The target is cytochrome c from Burkholderiales.

Target sequence: MPRFRLRTVRWYGIVLGGGALLLPCAFAQAQTPDPAQLAEGKLLFQKQANPACATCHTLKDAGSTGAIGPNLDDTGPSKDDIRGVLHSGLGAMPQFDDHLSKDQIDALVNYVFWATHPH

Starting minibinder sequence: DPNPNRFPGMSPEEAAQFAEQIFDNILKRKDRKPGKDIDNMSDEELAELRRKSGYPESFIDFLAEEAKRFGKPEYQRAFKYMLLDAQ

Co-folded model of the target and the binder:
């Protein structure tokens, strides 16, 4: 009886990895604000928005004491309220989305909400 | 001279630019309803709007003086619109 020799196939199978890595870090990130975005929003609030939000508003986290507009620590506004007033303005508060980018508006909204609510 | 307790460290030029920005932003709003005749508003009606506005009196006085200093009729209108918007 001839003995055949097992030939080992040197072709390694392609490991289809990575498709099962569904959501470990992305899920955690979706529930908390990006620290870089919060820092951007704070800087806009303090200085880079024109006019600076700190000129008119009190917000403890930002170290601002402006009394022309509402004390934001007292009002605790929703994200929708913050975005709405940045879009339309109200009285002495100007519109901001005519000269701030969408990303800058998002950073302000997320920062002010984060700073005025439990976190 | 602006009220320095209300505005952190503003020079007269910075205060004027701040007031101008407020007035210009009020004037560019497109959603304002016409039908209120602010050009014929009485002094008593204006005084009532000032009292009900909720702004600090020093801020109201500051903007009233800046509107006069600029000498632009549209800034006088912007000042009155600001008080109406607070209603």
């Amino acid at each position: 009886m001839p003995r055949f020799r097992l030939r080992t196939v040197r072709w390694y199978g392609i490991v289809l990895g990575g498709g099962a890595l569904l959501l470990p870090c992305a899920f955690a990130q979706a529930q908390t604000p990006d620290p870089a975005q919060l820092a951007e929003g704070k800087l806009l609030f303090q200085k880079q928005a024109n006019p600076a939000c700190a000129t008119c508003h009190t917000l403890k986290d930002a170290g601002s004491t402006g009394a022309i507009g509402p004390n934001l620590d007292d009002t605790g506004p929703s994200k929708d309220d913050i975005r709405g007033v940045l879009h339309s303005g109200l009285g002495a508060m100007p519109q901001f989305d005519d000269h701030l980018s969408k990303d800058q508006i998002d950073a302000l909204v997320n920062y002010v909400f984060w700073a005025t609510h439990p976190h | 001279d602006p009220n320095p307790n209300r505005f952190p460290g503003m020079s007269p030029e910075e205060a004027a630019q701040f007031a101008e920005q407020i007035f210009d932003n009020i004037l560019k709003r497109k959603d304002r309803k016409p039908g209120k005749d602010i050009d014929n508003m009485s002094d008593e009606e204006l005084a009532e709007l000032r009292r009900k506005s909720g702004y600090p009196e020093s801020f109201i006085d500051f903007l009233a003086e800046e509107a006069k200093r600029f000498g632009k009729p549209e800034y006088q209108r912007a000042f009155k619109y600001m008080l109406l918007d607070a209603q």

All structures and substitution effects described here come from computational prediction, not from measurement.

The first mutant, F to G at binder position 18, is predicted to impair binding. In the first helix, F18 rests against target P51, T55 and I68, whereas glycine keeps no lasting contact. The loss of nonpolar surface is the likely cause, and the starting design remains the parent sequence.

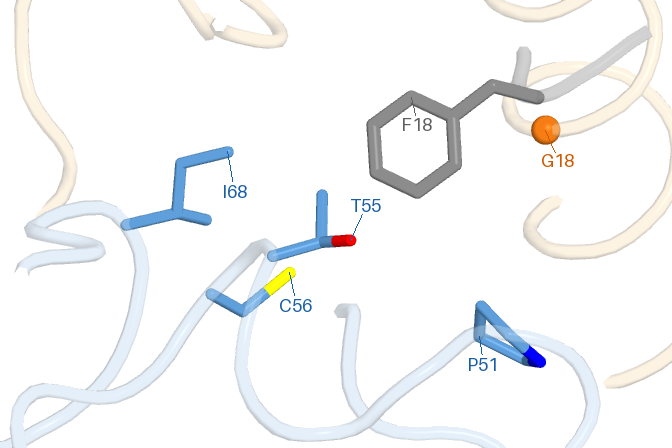
F to G at position 18, with the old side chain gray, the new residue orange and target P51, T55, C56 and I68 blue. The close-ups each come from a single predicted structure, whose polar contacts are dashed; some don't hold up in repeat predictions, and the text doesn't count them.

Combining Y to Q at position 55 with F to Y at position 59 is predicted to destabilize the complex severely. Binder loop residue Y55 hydrogen-bonds to the backbone of target A92, while F59, in the third helix, covers target I68 and A92. The mutant cannot be placed reliably, perhaps because this nonpolar patch disfavors more polar side chains.

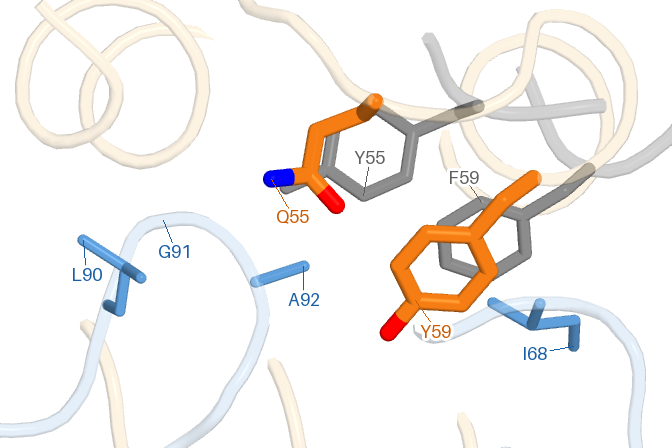
Y to Q at position 55 and F to Y at position 59, near target I68 and A92.

Together, I to V at position 26, Y to T at position 55 and M to L at position 82 are expected to hurt greatly. Binder I26 only grazes target G91, while M82, in the fourth helix, lies against G91 and A92. The mutant's orientation is uncertain, but threonine is probably too short to replace the tyrosine's hydrogen bond.

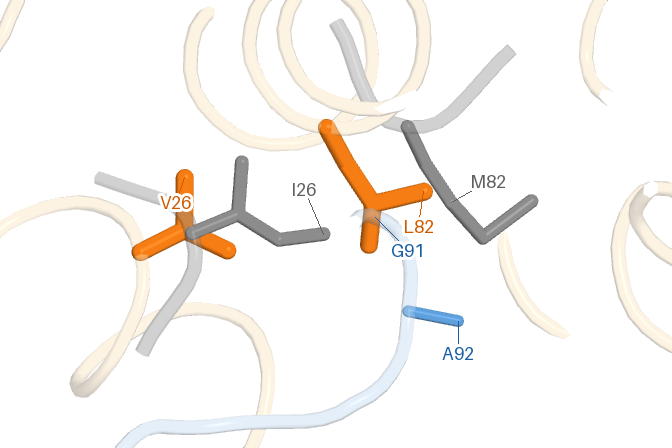
M to L at position 82 and I to V at position 26, near target G91 and A92.

On its own, Y to A at position 55 is predicted to impair binding. No dependable arrangement emerges, but alanine lacks both ring and hydroxyl, suggesting that the tyrosine's interactions with target A92 matter.

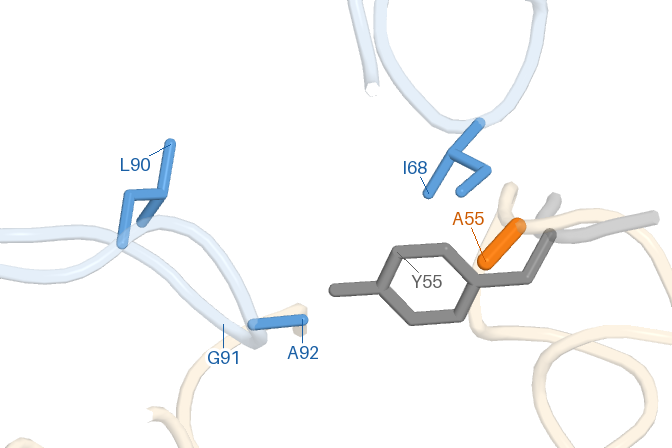
Y to A at position 55, near target I68 and A92.

A large loss of stability is predicted for F to Y at position 18, N to I at position 25 and M to I at position 82. These add a hydroxyl to the ring facing target P51, remove an amide beside target P94 and introduce branching near target A92. With no reliable complex, their effects cannot be separated.

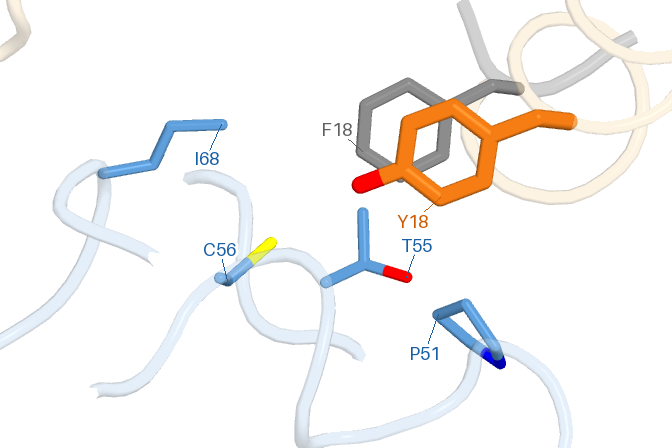
F to Y at position 18, near target P51, T55 and I68.

The mutant with Q to E at position 21, R to I at position 29 and M to I at position 82 is predicted to impair binding sharply. In the parent sequence, Q21 hydrogen-bonds to target N50, and R29 to the backbone of target G91 and M93. The new contacts are uncertain, although an isoleucine side chain cannot donate arginine's hydrogen bonds.

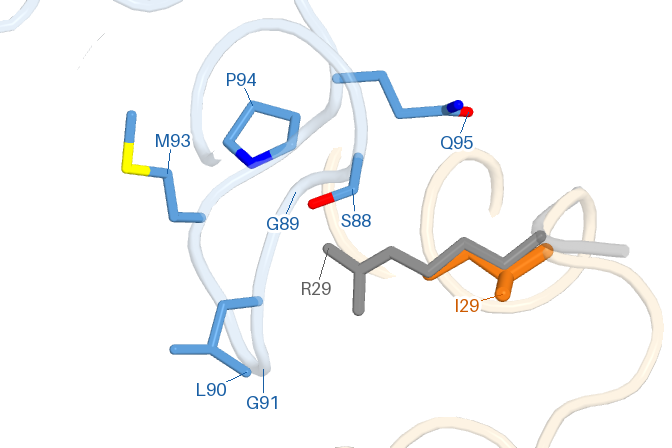
R to I at position 29, overlaid on the parent's pose near target G91 and M93.

Pairing F to P at position 7 with I to V at position 38 is predicted to improve binding. Binder F7 touches target I68, yet neither new loop residue engages the target steadily, so the contacts do not explain the gain. Both substitutions enter the parent sequence.

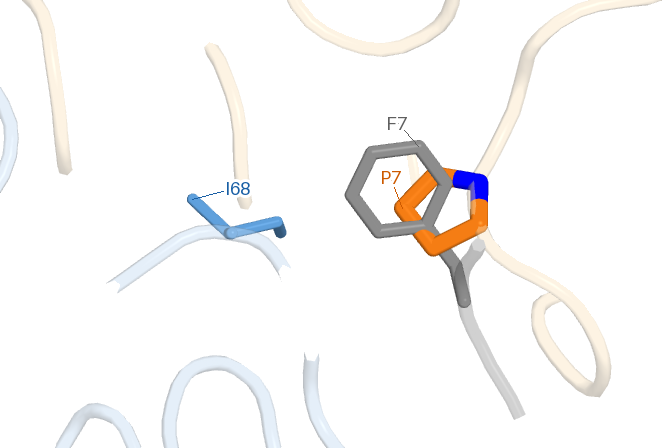
F to P at position 7, with target I68.

Changing P to V at position 56, M to W at position 82 and D to S at position 85 is expected to hurt badly. Binder P56 meets target I68 from a loop, and binder M82 and D85 sit against target G91. A looser loop or crowding by tryptophan could contribute, but the mutant has no trustworthy placement.

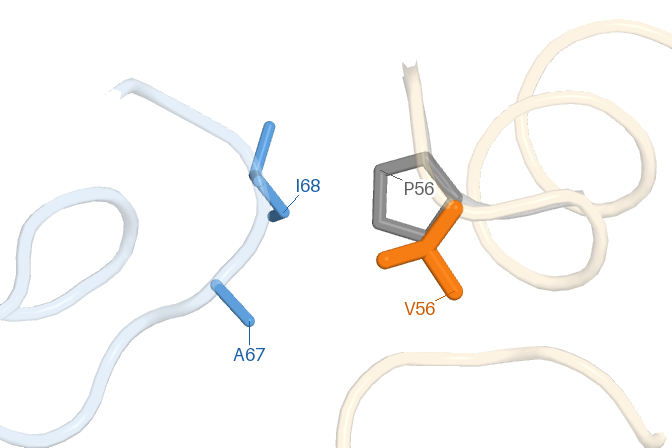
P to V at position 56, overlaid on the parent's pose near target A67 and I68.

With N to F at position 25, K to H at position 28 and Y to W at position 55, the complex is predicted to be much less stable. Its geometry is unresolved. Mostly neutral histidine would poorly replace the salt bridge from binder K28 to target D98, and the larger side chains may crowd target P94 and A92.

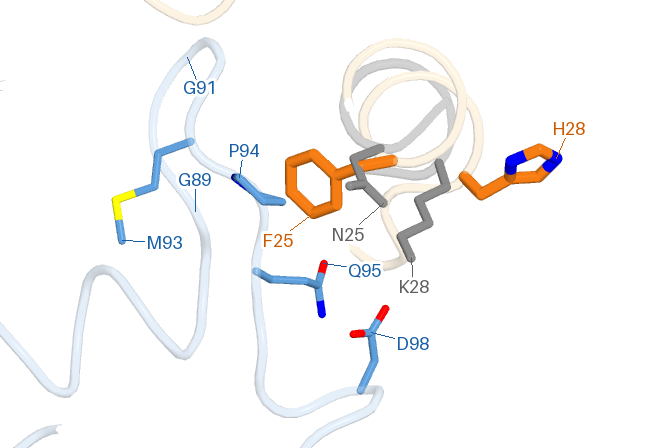
N to F at position 25 and K to H at position 28, near target P94 and D98.

Substituting K to G at position 28, V to D at position 38 and Y to F at position 55 is predicted to impair binding greatly. The groups that bond to target D98 and A92 both disappear, a plausible cause, although no credible pose is available to support it.

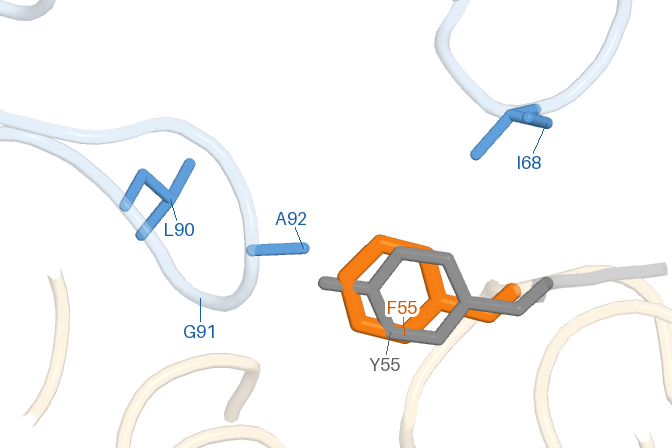
Y to F at position 55, near target I68 and A92.

The single substitution D to L at position 31 is predicted to stabilize the complex. Neither residue at this loop position holds a target contact, but nearby binder R29 trades packing against target L90 for Q95. The benefit may therefore be indirect, and L31 joins the parent sequence.

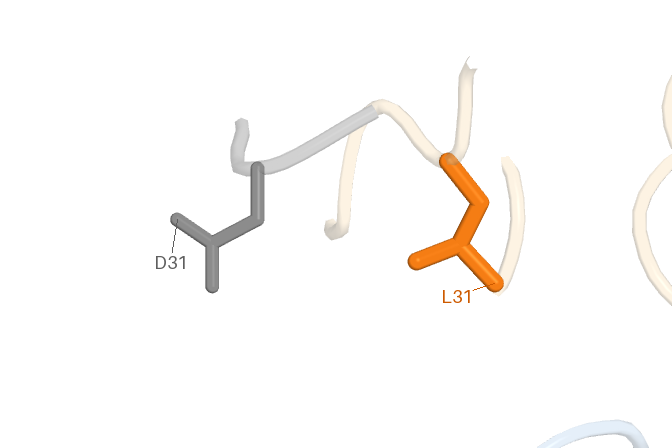
D to L at position 31, with the old binder overlaid on the new pose and no target residue nearby.

Introducing Q to L at position 21, Y to W at position 55 and F to L at position 59 is expected to hurt considerably. Binder L21 reaches target N50, P51 and P94, and W55 spreads over target L90, G91 and A92, but both lose their predecessors' hydrogen bonds. Binder L59 keeps target I68 and loses A92. Added packing, here and elsewhere, apparently does not compensate.

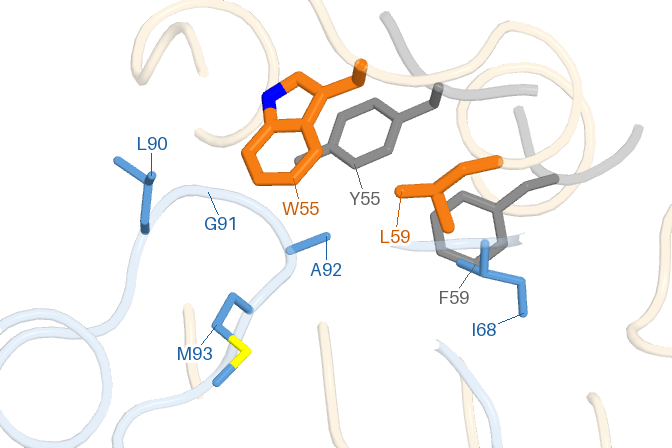
Y to W at position 55 and F to L at position 59, near target I68, G91 and A92.

Predicted binding is essentially unchanged by Q to S at position 21 with I to T at position 26. Serine gives up the hydrogen bonds to target N50, threonine still just brushes target G91, and binder Y55 gains contact with target I68. The N50 bonds thus appear dispensable, and the parent sequence is retained.

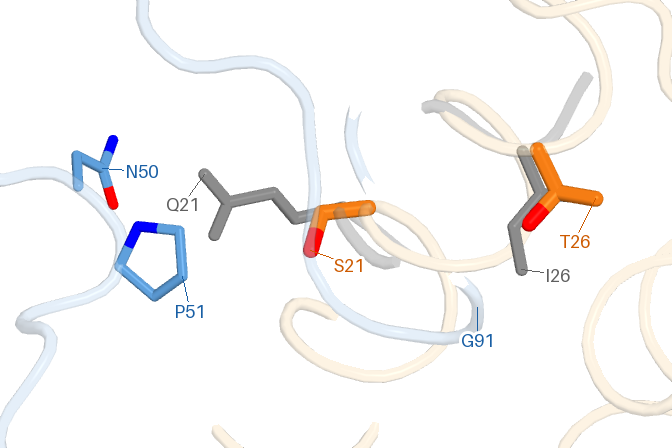
Q to S at position 21 and I to T at position 26, near target N50, P51 and G91.

The mutant carrying F to M at position 18 and N to Y at position 25 is predicted to destabilize the complex strongly. In the current parent sequence, F18 also reaches target C56, and N25 hydrogen-bonds to the backbone of target Q95. Flexible methionine and bulky tyrosine may fit these sites poorly, though their contacts cannot be assigned.

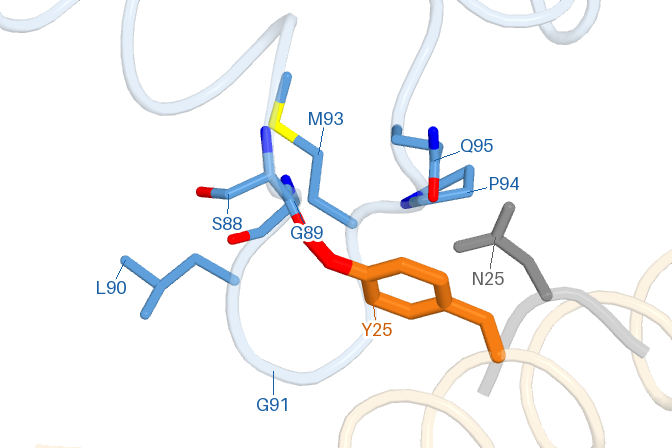
N to Y at position 25, near target P94 and Q95.

Binding is expected to suffer heavily from F to L at position 18, R to Q at position 29 and P to V at position 56. No clear binding mode results. Leucine offers less surface to the patch around target I68, and glutamine may fall short of the target backbone at G91 and M93.

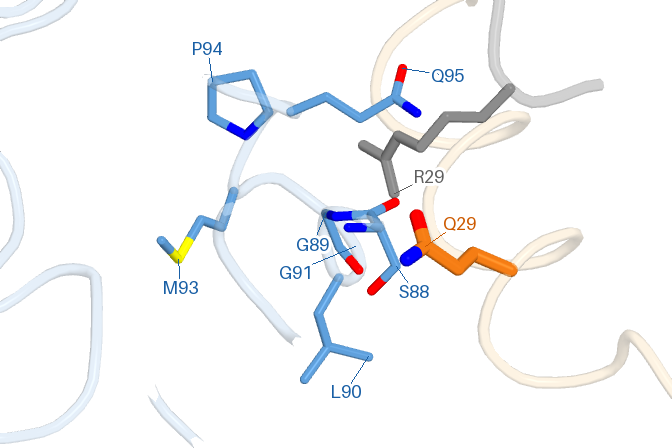
R to Q at position 29, overlaid on the parent's pose near target G91, M93 and Q95.

Jointly, Q to V at position 21 and F to E at position 59 are predicted to impair binding severely. The mutant's placement is unreliable. Because serine is tolerated at position 21, the likelier cause is a charge replacing the ring against nonpolar target I68 and A92.

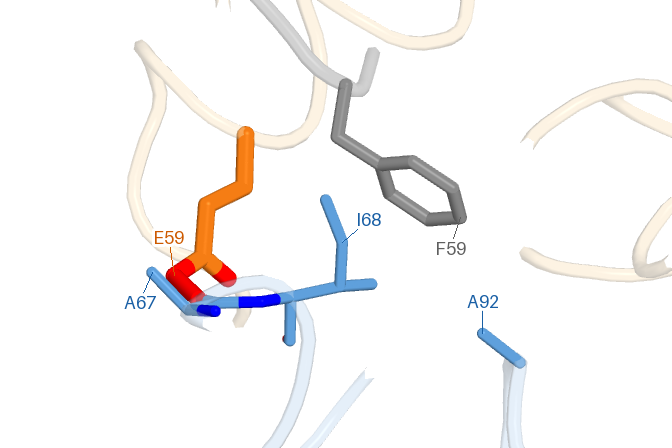
F to E at position 59, near target A67, I68 and A92.

By itself, I to W at position 22 is predicted to destabilize the complex greatly. Tryptophan keeps isoleucine's contact with target A92 and adds I68, but binder F18 loses target C56 and I68, and binder N25 shifts its hydrogen bond from target Q95 to A92. Despite further new contacts, the large ring seems to displace its neighbors unfavorably.

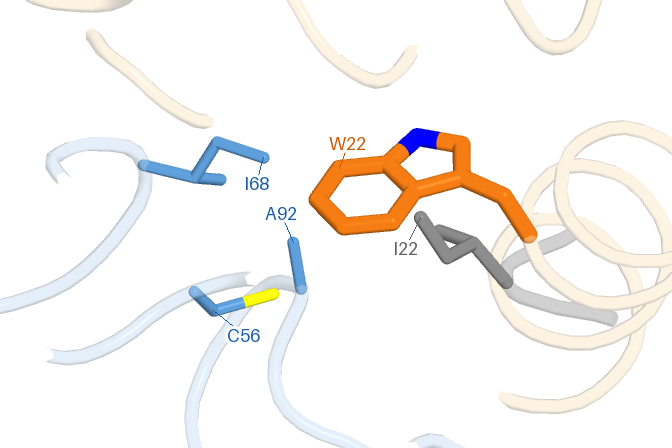
I to W at position 22, near target C56, I68 and A92.

The combination of P to E at position 12, L to M at position 63 and K to N at position 72 is expected to help. These sites, in the first helix, the third helix and a loop, have no persistent target contact before or after. Binder I26 takes over from M82 against target G91, which does not clearly explain the gain. All three substitutions are kept.

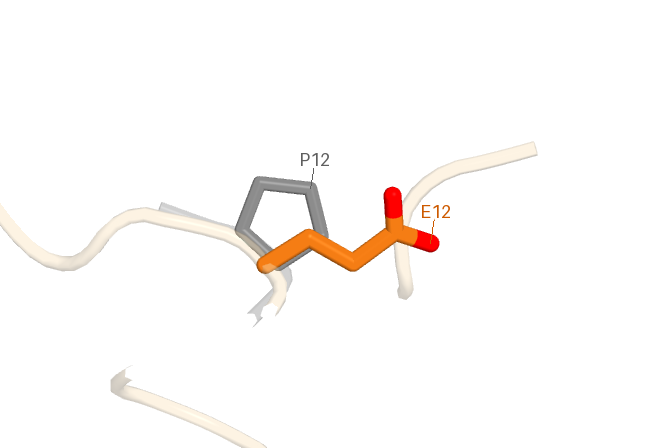
P to E at position 12, with no target residue nearby.

This last mutant is the best design overall and is predicted to bind far better than the start. It carries P7, E12, L31, V38, M63 and N72, none of which steadily contacts the target.

Final sequence: DPNPNRPPGMSEEEAAQFAEQIFDNILKRKLRKPGKDVDNMSDEELAELRRKSGYPESFIDFMAEEAKRFGNPEYQRAFKYMLLDAQ

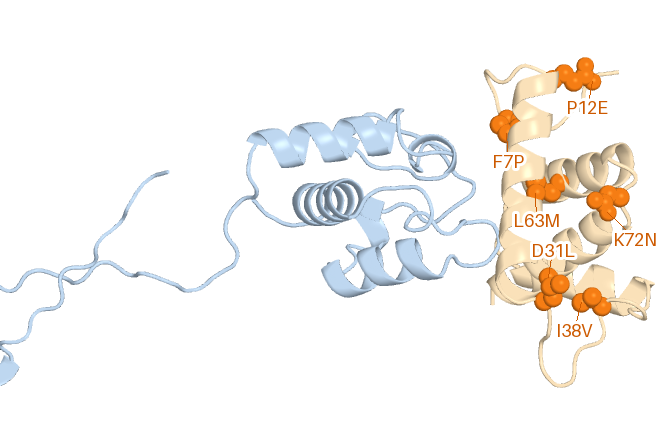
The final complex, with the target pale blue, the binder pale orange and side chains that differ from the start as orange spheres.

Against this target, the predictions favor a nonpolar binder face with phenylalanine at position 18 over target P51, T55, C56 and I68, and with binder I22, P56 and F59 around target I68 and A92. They also favor hydrogen bonds to the target backbone, from binder Y55 to A92, R29 to G91 and M93, and N25 to Q95. Single substitutions support the choices at positions 18, 22 and 55. Evidence for the others, including binder M82 and D85 and the K28 salt bridge to target D98, comes only from combined changes.

Binder positions 21 and 26 tolerate small polar residues, and the predicted gains come from residues that end up outside the contact surface. The predictions disfavor stripping the ring from position 18 or 55 and placing a bulky one at 22. They probably also disfavor a charge at 59 and trading the hydrogen bond at 55 for extra packing.